Biochemist: The target is 40S ribosomal protein S12, part of the small ribosomal subunit, and the binder is a nanobody.

Target sequence: MADDEPVETEEQPQVPAEGGVMDLNSALKQALKKALIHDGVARGVREAVKALDRRQAHLCILAQDCDSAEYVRLVEALAQESGIKIVKVPDGKTLGEWVGLCKLDREGKPRKVVKCSCAVIKDWGEQSEAKNFLSEQLASS

Starting nanobody: QLQLVESGGGLVQAGGSMRLSCAASRNSDILSMGWHRQAPGKQRELVAKIILPFETYADSVKGRFTISRDNTKNTVYLQMNSLKVEDTAVYYCAARIYGQRPDYWGQGTQVTVSS

Backbone model:
């Protein structure tokens, strides 16, 4: 119940319905950062395939510029079998940066980024708005 | 219908070595092949598998067992070194085909490790 002046307005719970809505890429970047802190990200196709096969995955991220059709087919088959959603990102350099396959310079900017074609979140880490956003967006699809 | 035929089992002394093989019939869209085992009174457990080029192993066999594949013949091998009595089990070959469930299974081969 909100304590309003003459206006009949109910105070909303702490849901950020009126705040800026994360876009998918911002939410993914934040979720990967949270998961990485908890050692909860499988990075690269080899580790991603192992996590998917072991049913340890909560989300799979696949770079659209992966040049191995065979790896894409494998990842997609394993994710589908486990009911795991795949989020596509434009390129593997961006994903590599987001999962920490890079060195940071003195200004904190990424350098020497290693391309990452696929990553898997195994452990979301601490609760986050990004996880909630992704769960909602992927469930409605 | 994919068929899997295991061979190579038998009796071996502890500390010894043994090699298993599993041949798949020629119908070839194989996603993974590997080995499971079931000891008396226990549940069947994964030993090792190959998913495309990637190998994975149960912790209990890492460093002792090696899985490999002959790409041209759809055959997988399990080299078992430093065998322990605890490795005694029936070993089953299993394969997964893209888009198909459940997995295909061989009939099993007995491995017995004596002290």
């Amino acid at each position: 119940m909100a304590d309003d002046e003459p206006v009949e307005t109910e105070e909303q719970p702490q849901v950020p319905a009126e705040g800026g809505v994360m876009d998918l890429n911002s939410a993914l970047k934040q979720a990967l950062k949270k998961a990485l802190i908890h050692d909860g990200v499988a990075r690269g196709v080899r580790e991603a395939v192992k996590a998917l096969d072991r049913r340890q995955a909560h989300l799979c991220i696949l770079a659209q510029d992966c040049d191995s059709a065979e790896y894409v087919r494998l990842v997609e088959a394993l994710a589908q079998e486990s009911g795991i959603k795949i989020v596509k990102v434009p390129d593997g350099k961006t994903l590599g940066e987001w999962v920490g396959l890079c060195k940071l310079d003195r200004e904190g900017k990424p350098r020497k980024v290693v391309k990452c074609s696929c990553a898997v979140i195994k452990d979301w880490g601490e609760q986050s708005e990004a996880k909630n956003f992704l769960s909602e967006q992927l469930a409605s699809s | 219908q994919l068929q899997l035929v295991e061979s190579g089992g038998g009796l071996v002394q502890a500390g010894g070595s043994m090699r298993l093989s599993c041949a798949a019939s020629r119908n070839s869209d194989i996603l993974s092949m590997g080995w499971h085992r079931q000891a008396p009174g226990k549940q069947r457990e994964l030993v090792a598998k190959i998913i495309l080029p990637f190998e994975t192993y149960a912790d209990s066999v890492k460093g002792r067992f090696t899985i490999s594949r002959d790409n041209t013949k759809n055959t997988v091998y399990l080299q078992m070194n430093s065998l322990k009595v605890e490795d005694t089990a029936v070993y089953y070959c299993a394969a997964r085909i893209y888009g198909q469930r459940p997995d295909y299974w061989g009939q099993g081969t007995q491995v017995t490790v004596s002290s």

Where is the site?

Structural biologist: It is mostly helical. The target's Val45, Val49, Tyr71, Leu74, Ala77 and Leu78 offer nonpolar surface, among charged residues including Arg46, Lys50, Asp53, Arg54, Arg73 and Glu81. Numbering is sequential along each chain, with no antibody scheme. Every binding verdict here, like every structure, comes from computation rather than measurement.

Biochemist: The first candidate changes the binder's Tyr98 to Trp. Is that enhancing, neutral or detrimental?

Structural biologist: Strongly detrimental, by prediction. Tyr98, in CDR3, rests against the target's Arg73, Leu74 and Ala77. With Trp, no reliable bound arrangement emerges, so I can only infer that the larger ring fits poorly there. The starting design remains the current lead.

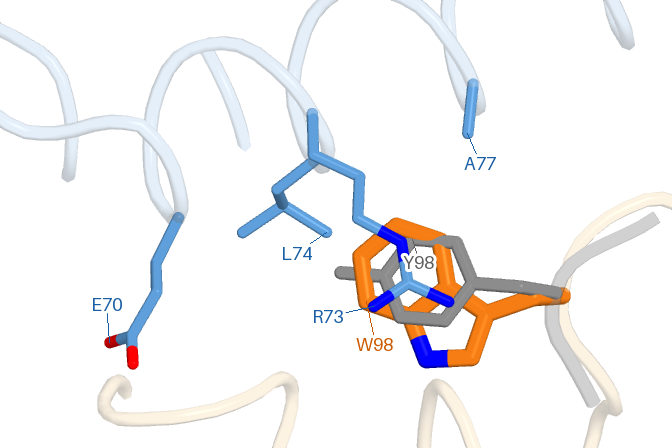
Tyr98 to Trp, with the old side chain in gray, the new one in orange, and target Glu70, Arg73, Leu74 and Ala77 in blue. Only one of the repeated predictions is pictured each time, with dashes for its possible hydrogen bonds; a bond that most other predictions lack is treated as absent in the text.

Biochemist: What about Phe54 to Lys in the binder? Worth it?

Structural biologist: Probably not; binding is predicted to fall sharply. This CDR2 ring lies against the target's Val45, Arg46, Val49 and Tyr71, and the Lys candidate cannot be placed with confidence. It presumably gives up aromatic packing while bringing a positive charge near Arg46. Phe54 stays.

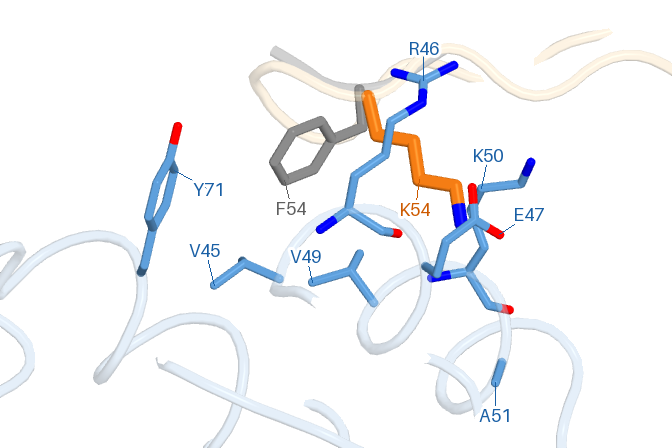
Phe54 to Lys, laid onto the earlier design's pose, with target residues including Val45, Arg46, Val49 and Tyr71.

Biochemist: Could Asp29 to Gln boost the binder's affinity?

Structural biologist: No, it is predicted to reduce binding. Asp29, in CDR1, forms a salt bridge with the target's Arg73. Gln still hydrogen-bonds to that arginine, but it is uncharged, which suggests that the attraction between charges matters. Asp29 is kept.

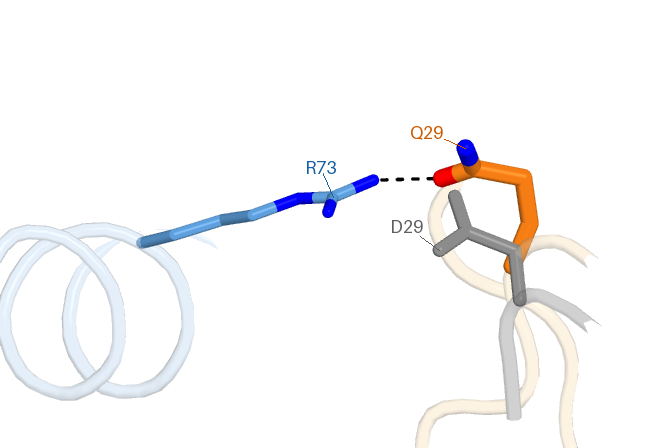
Asp29 to Gln beside target Arg73.

Biochemist: Tighter or looser after changing the binder's Pro53 to Glu?

Structural biologist: Much tighter, in the prediction. Pro53, in CDR2, sits against the target's Tyr71. Glu preserves that contact and adds a hydrogen bond to the tyrosine, which proline's side chain cannot make. That bond plausibly contributes, as might a less constrained backbone. This candidate becomes the current lead.

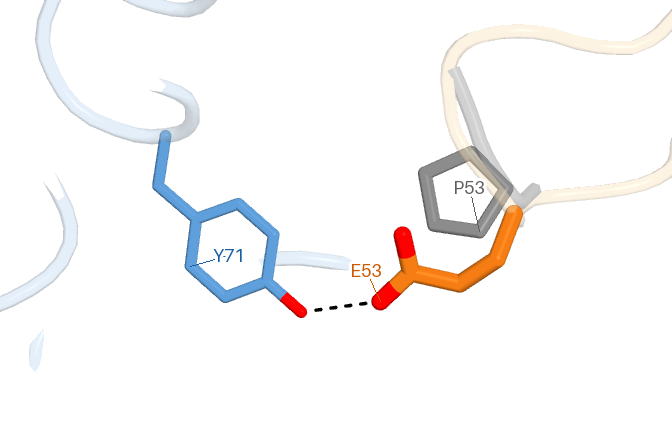
Pro53 to Glu beside target Tyr71.

Biochemist: Does Ile51 to Lys in the binder leave binding unchanged?

Structural biologist: No, predicted binding goes down. Ile51, in CDR2, nestles against the target's Val49, Asp53 and Leu74. Lys forms a salt bridge with that Asp53 and contacts Leu74 and Leu78, but leaves Val49. Although binder Phe54 gains contact with target Leu74, binder Arg96 loses its own bridge to Asp53, and binder Leu31 loses its packing against Leu78. The new bridge seems to cost more than it brings, so Ile51 stays.

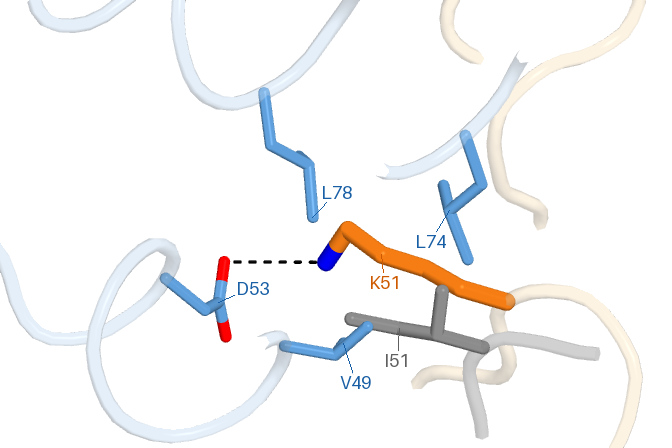
Ile51 to Lys with target Val49, Asp53, Leu74 and Leu78.

Biochemist: How would you classify the binder mutation Leu31 to Val: enhancing, neutral or detrimental?

Structural biologist: Detrimental to predicted affinity. Leu31, in CDR1, packs against the target's Leu74 and Leu78, whereas the shorter Val only grazes them. This nonpolar patch apparently calls for more reach. The current lead keeps Leu31.

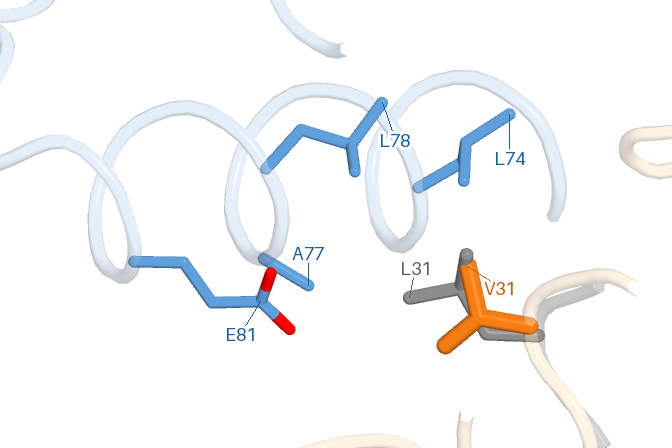
Leu31 to Val with target Leu74, Ala77, Leu78 and Glu81.

Biochemist: Consider Asp29 to Leu, Ile51 to Arg and Tyr98 to Arg together in the binder. Worth it?

Structural biologist: Probably not; a large loss is predicted, with no trustworthy model of the complex. The mutations remove the acid that pairs with target Arg73 and replace two side chains that pack around target Leu74 with charged ones. Any of them could hurt, and their shares cannot be separated. None is carried forward.

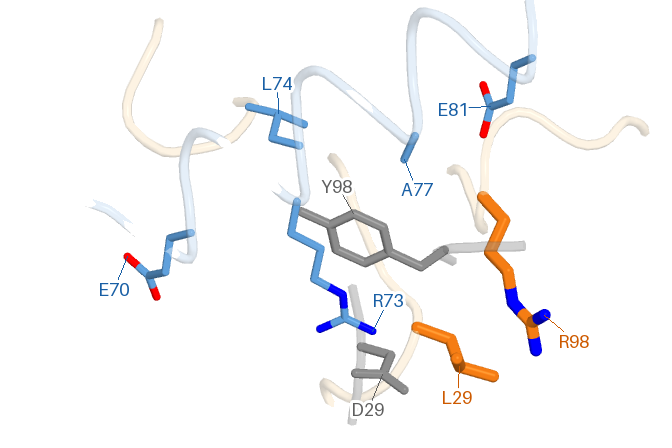
Tyr98 to Arg and Asp29 to Leu, laid onto the earlier design's pose, with target Glu70, Arg73, Leu74, Ala77 and Glu81.

Biochemist: Could Thr56 to Asp strengthen the binder's hold?

Structural biologist: Yes, it is expected to boost binding. In the current lead, Thr56 of CDR2 only brushes the target's Lys50 and Arg54. Asp settles against Lys50 and forms a salt bridge with Arg54. It also comes near the target's negative Asp53, but the two basic neighbours appear to outweigh that repulsion. This is now the current lead, carrying Glu53 and Asp56.

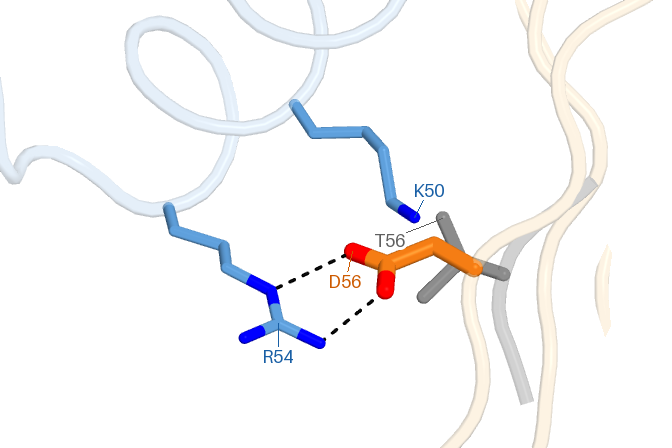
Thr56 to Asp with target Lys50 and Arg54.

Biochemist: Is binding tighter or looser after Ser28 to Val in the binder?

Structural biologist: Neither, really, as modelled. Neither side chain at this CDR1 position makes a lasting contact with the target, so the added nonpolar surface probably has nothing to meet. Ser28 stays.

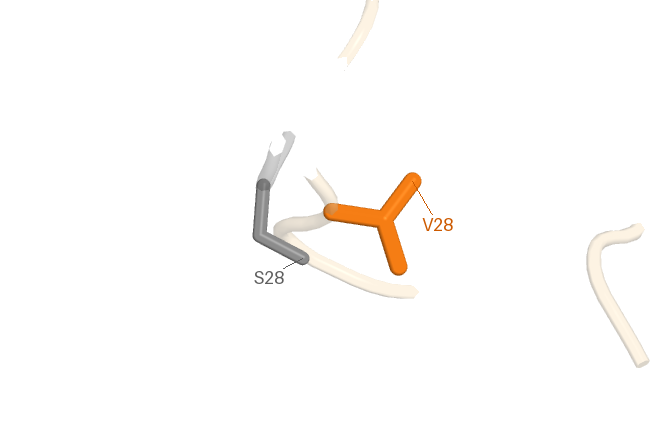
Ser28 to Val, with no target residue close enough to draw.

Biochemist: Does combining the binder mutations Ser28 to Val, Glu55 to Pro and Ile97 to Leu leave binding unchanged?

Structural biologist: Yes, it is predicted to be about the same. Positions 28 and 97, the latter in CDR3, have no consistent target contact before or after. Glu55, in CDR2, skims the target's Arg46 and Lys50, while Pro skims only Arg46. Little changes at the interface, and the current lead stands.

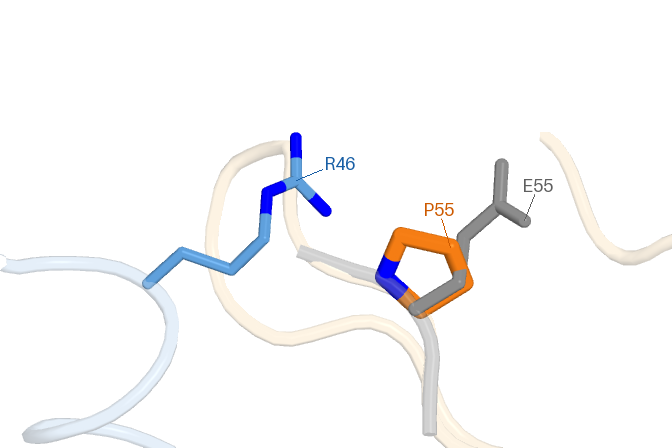
Glu55 to Pro beside target Arg46.

Biochemist: Take Leu31 to Met, Glu53 to Pro and Asp56 to Thr in the binder. Enhancing, neutral or detrimental?

Structural biologist: Detrimental, with a large predicted drop. Met31 contacts the target's Leu74 and Leu78, as Leu does. However, Pro53 loses the hydrogen bond to target Tyr71, and Thr56 gives up packing against target Lys50 and trades the Arg54 salt bridge for a hydrogen bond. Binder Leu52 also loses its packing against target Glu70 and Leu74. Undoing two earlier gains is the likely cause, though Met's part is not isolated. The current lead is unchanged.

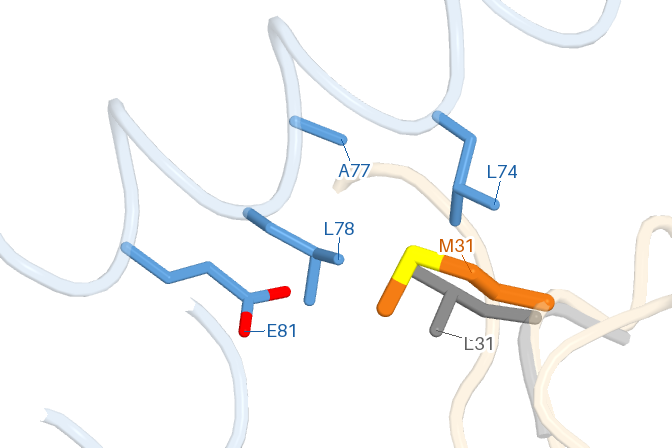
Leu31 to Met with target Leu74, Ala77, Leu78 and Glu81.

Biochemist: Is it worth combining Ser32 to Val, Glu55 to Pro and Ile97 to Leu in the binder?

Structural biologist: Not for binding; no real change is expected. Position 32, in CDR1, and position 97 make no persistent target contact either way. Pro55, like Glu, has only glancing contact with the target's Arg46 and Lys50. This candidate is set aside.

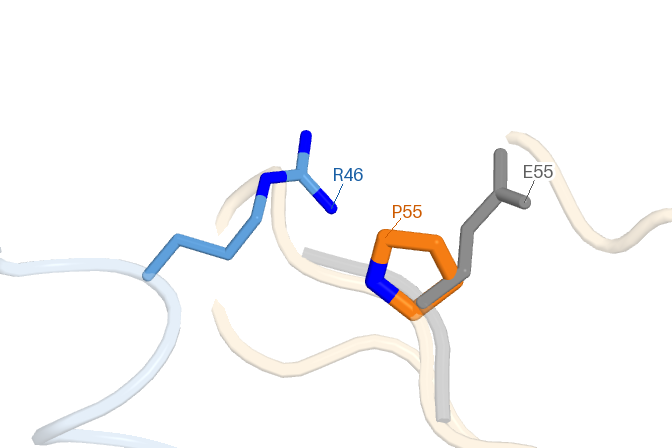
Glu55 to Pro near target Arg46.

Biochemist: Could Ser32 to Val on its own raise the binder's affinity?

Structural biologist: No, computed binding stays about level. Ser has no regular target partner, and Val only just reaches the target's Asp53, apparently too lightly to matter. The current lead keeps Ser32.

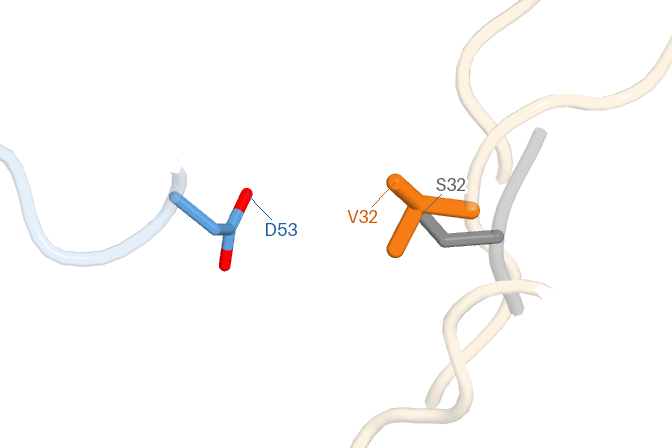
Ser32 to Val near target Asp53.

Biochemist: Tighter or looser with the binder's Pro102 changed to Asp?

Structural biologist: Neither, according to the prediction. This CDR3 position lacks a stable target contact with either residue. Elsewhere, binder Arg96 comes close to the target's similarly charged Arg55, with no evident net cost. Pro102 stays.

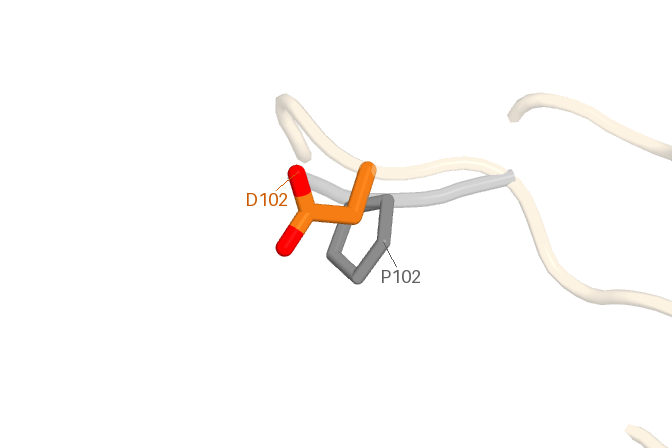
Pro102 to Asp, with no target residue near enough to show.

Biochemist: Do Leu31 to Met, Ser32 to Val and Glu55 to Pro together leave the binder's affinity unchanged?

Structural biologist: No, predicted binding goes up. Met31 lies against the same target residues as Leu, namely Leu74 and Leu78. Position 32 still has no lasting contact, and Pro55 grazes target Lys50 where Glu grazes both Arg46 and Lys50. These contacts do not explain the gain. Flexible Met might fit the leucines better, but no candidate tests it alone, so the credit belongs to the combination. All three mutations enter the current lead.

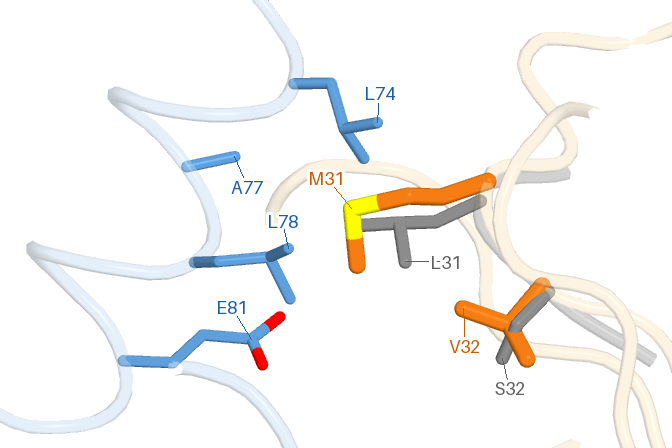
Leu31 to Met and Ser32 to Val with target Leu74, Ala77, Leu78 and Glu81.

Biochemist: Which design is best overall?

Structural biologist: That one, carrying Leu31 to Met, Ser32 to Val, Pro53 to Glu, Glu55 to Pro and Thr56 to Asp. It is predicted to bind far better than the starting nanobody, and its interface is modelled with confidence.

Final nanobody: QLQLVESGGGLVQAGGSMRLSCAASRNSDIMVMGWHRQAPGKQRELVAKIILEFPDYADSVKGRFTISRDNTKNTVYLQMNSLKVEDTAVYYCAARIYGQRPDYWGQGTQVTVSS

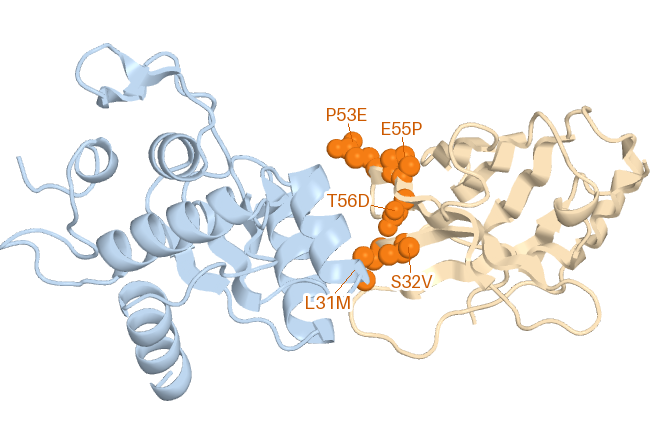
The whole final complex, with the target in pale blue, the binder in pale orange and side chains that differ from the start as orange spheres.

Biochemist: So what does this target want from a binder?

Structural biologist: The predictions favor nonpolar packing against its helices, supported by well-placed acids. On the binder, that means Ile51 and Leu52 against target Leu74, Phe54 over Val45 and Val49, and Tyr98 along Arg73, Leu74 and Ala77. Binder position 31 does best with a nonpolar side chain long enough to reach target Leu74 and Leu78, such as Leu or Met.

Among the polar contacts, they favor binder Glu53 hydrogen-bonding to target Tyr71, and binder Asp29 and Asp56 pairing with target Arg73 and Arg54, respectively. Binder Lys49 and Arg96 also bridge to target Asp53, and Arg96 to Glu81, though no candidate mutates either.

The predictions argue against putting positive charges in place of the binder's packing residues, enlarging Tyr98 to Trp, shortening residue 31 or neutralizing Asp29. Mutations at binder positions with little target contact, namely 28, 32, 55, 97 and 102, leave predicted binding about level when they are the only changes.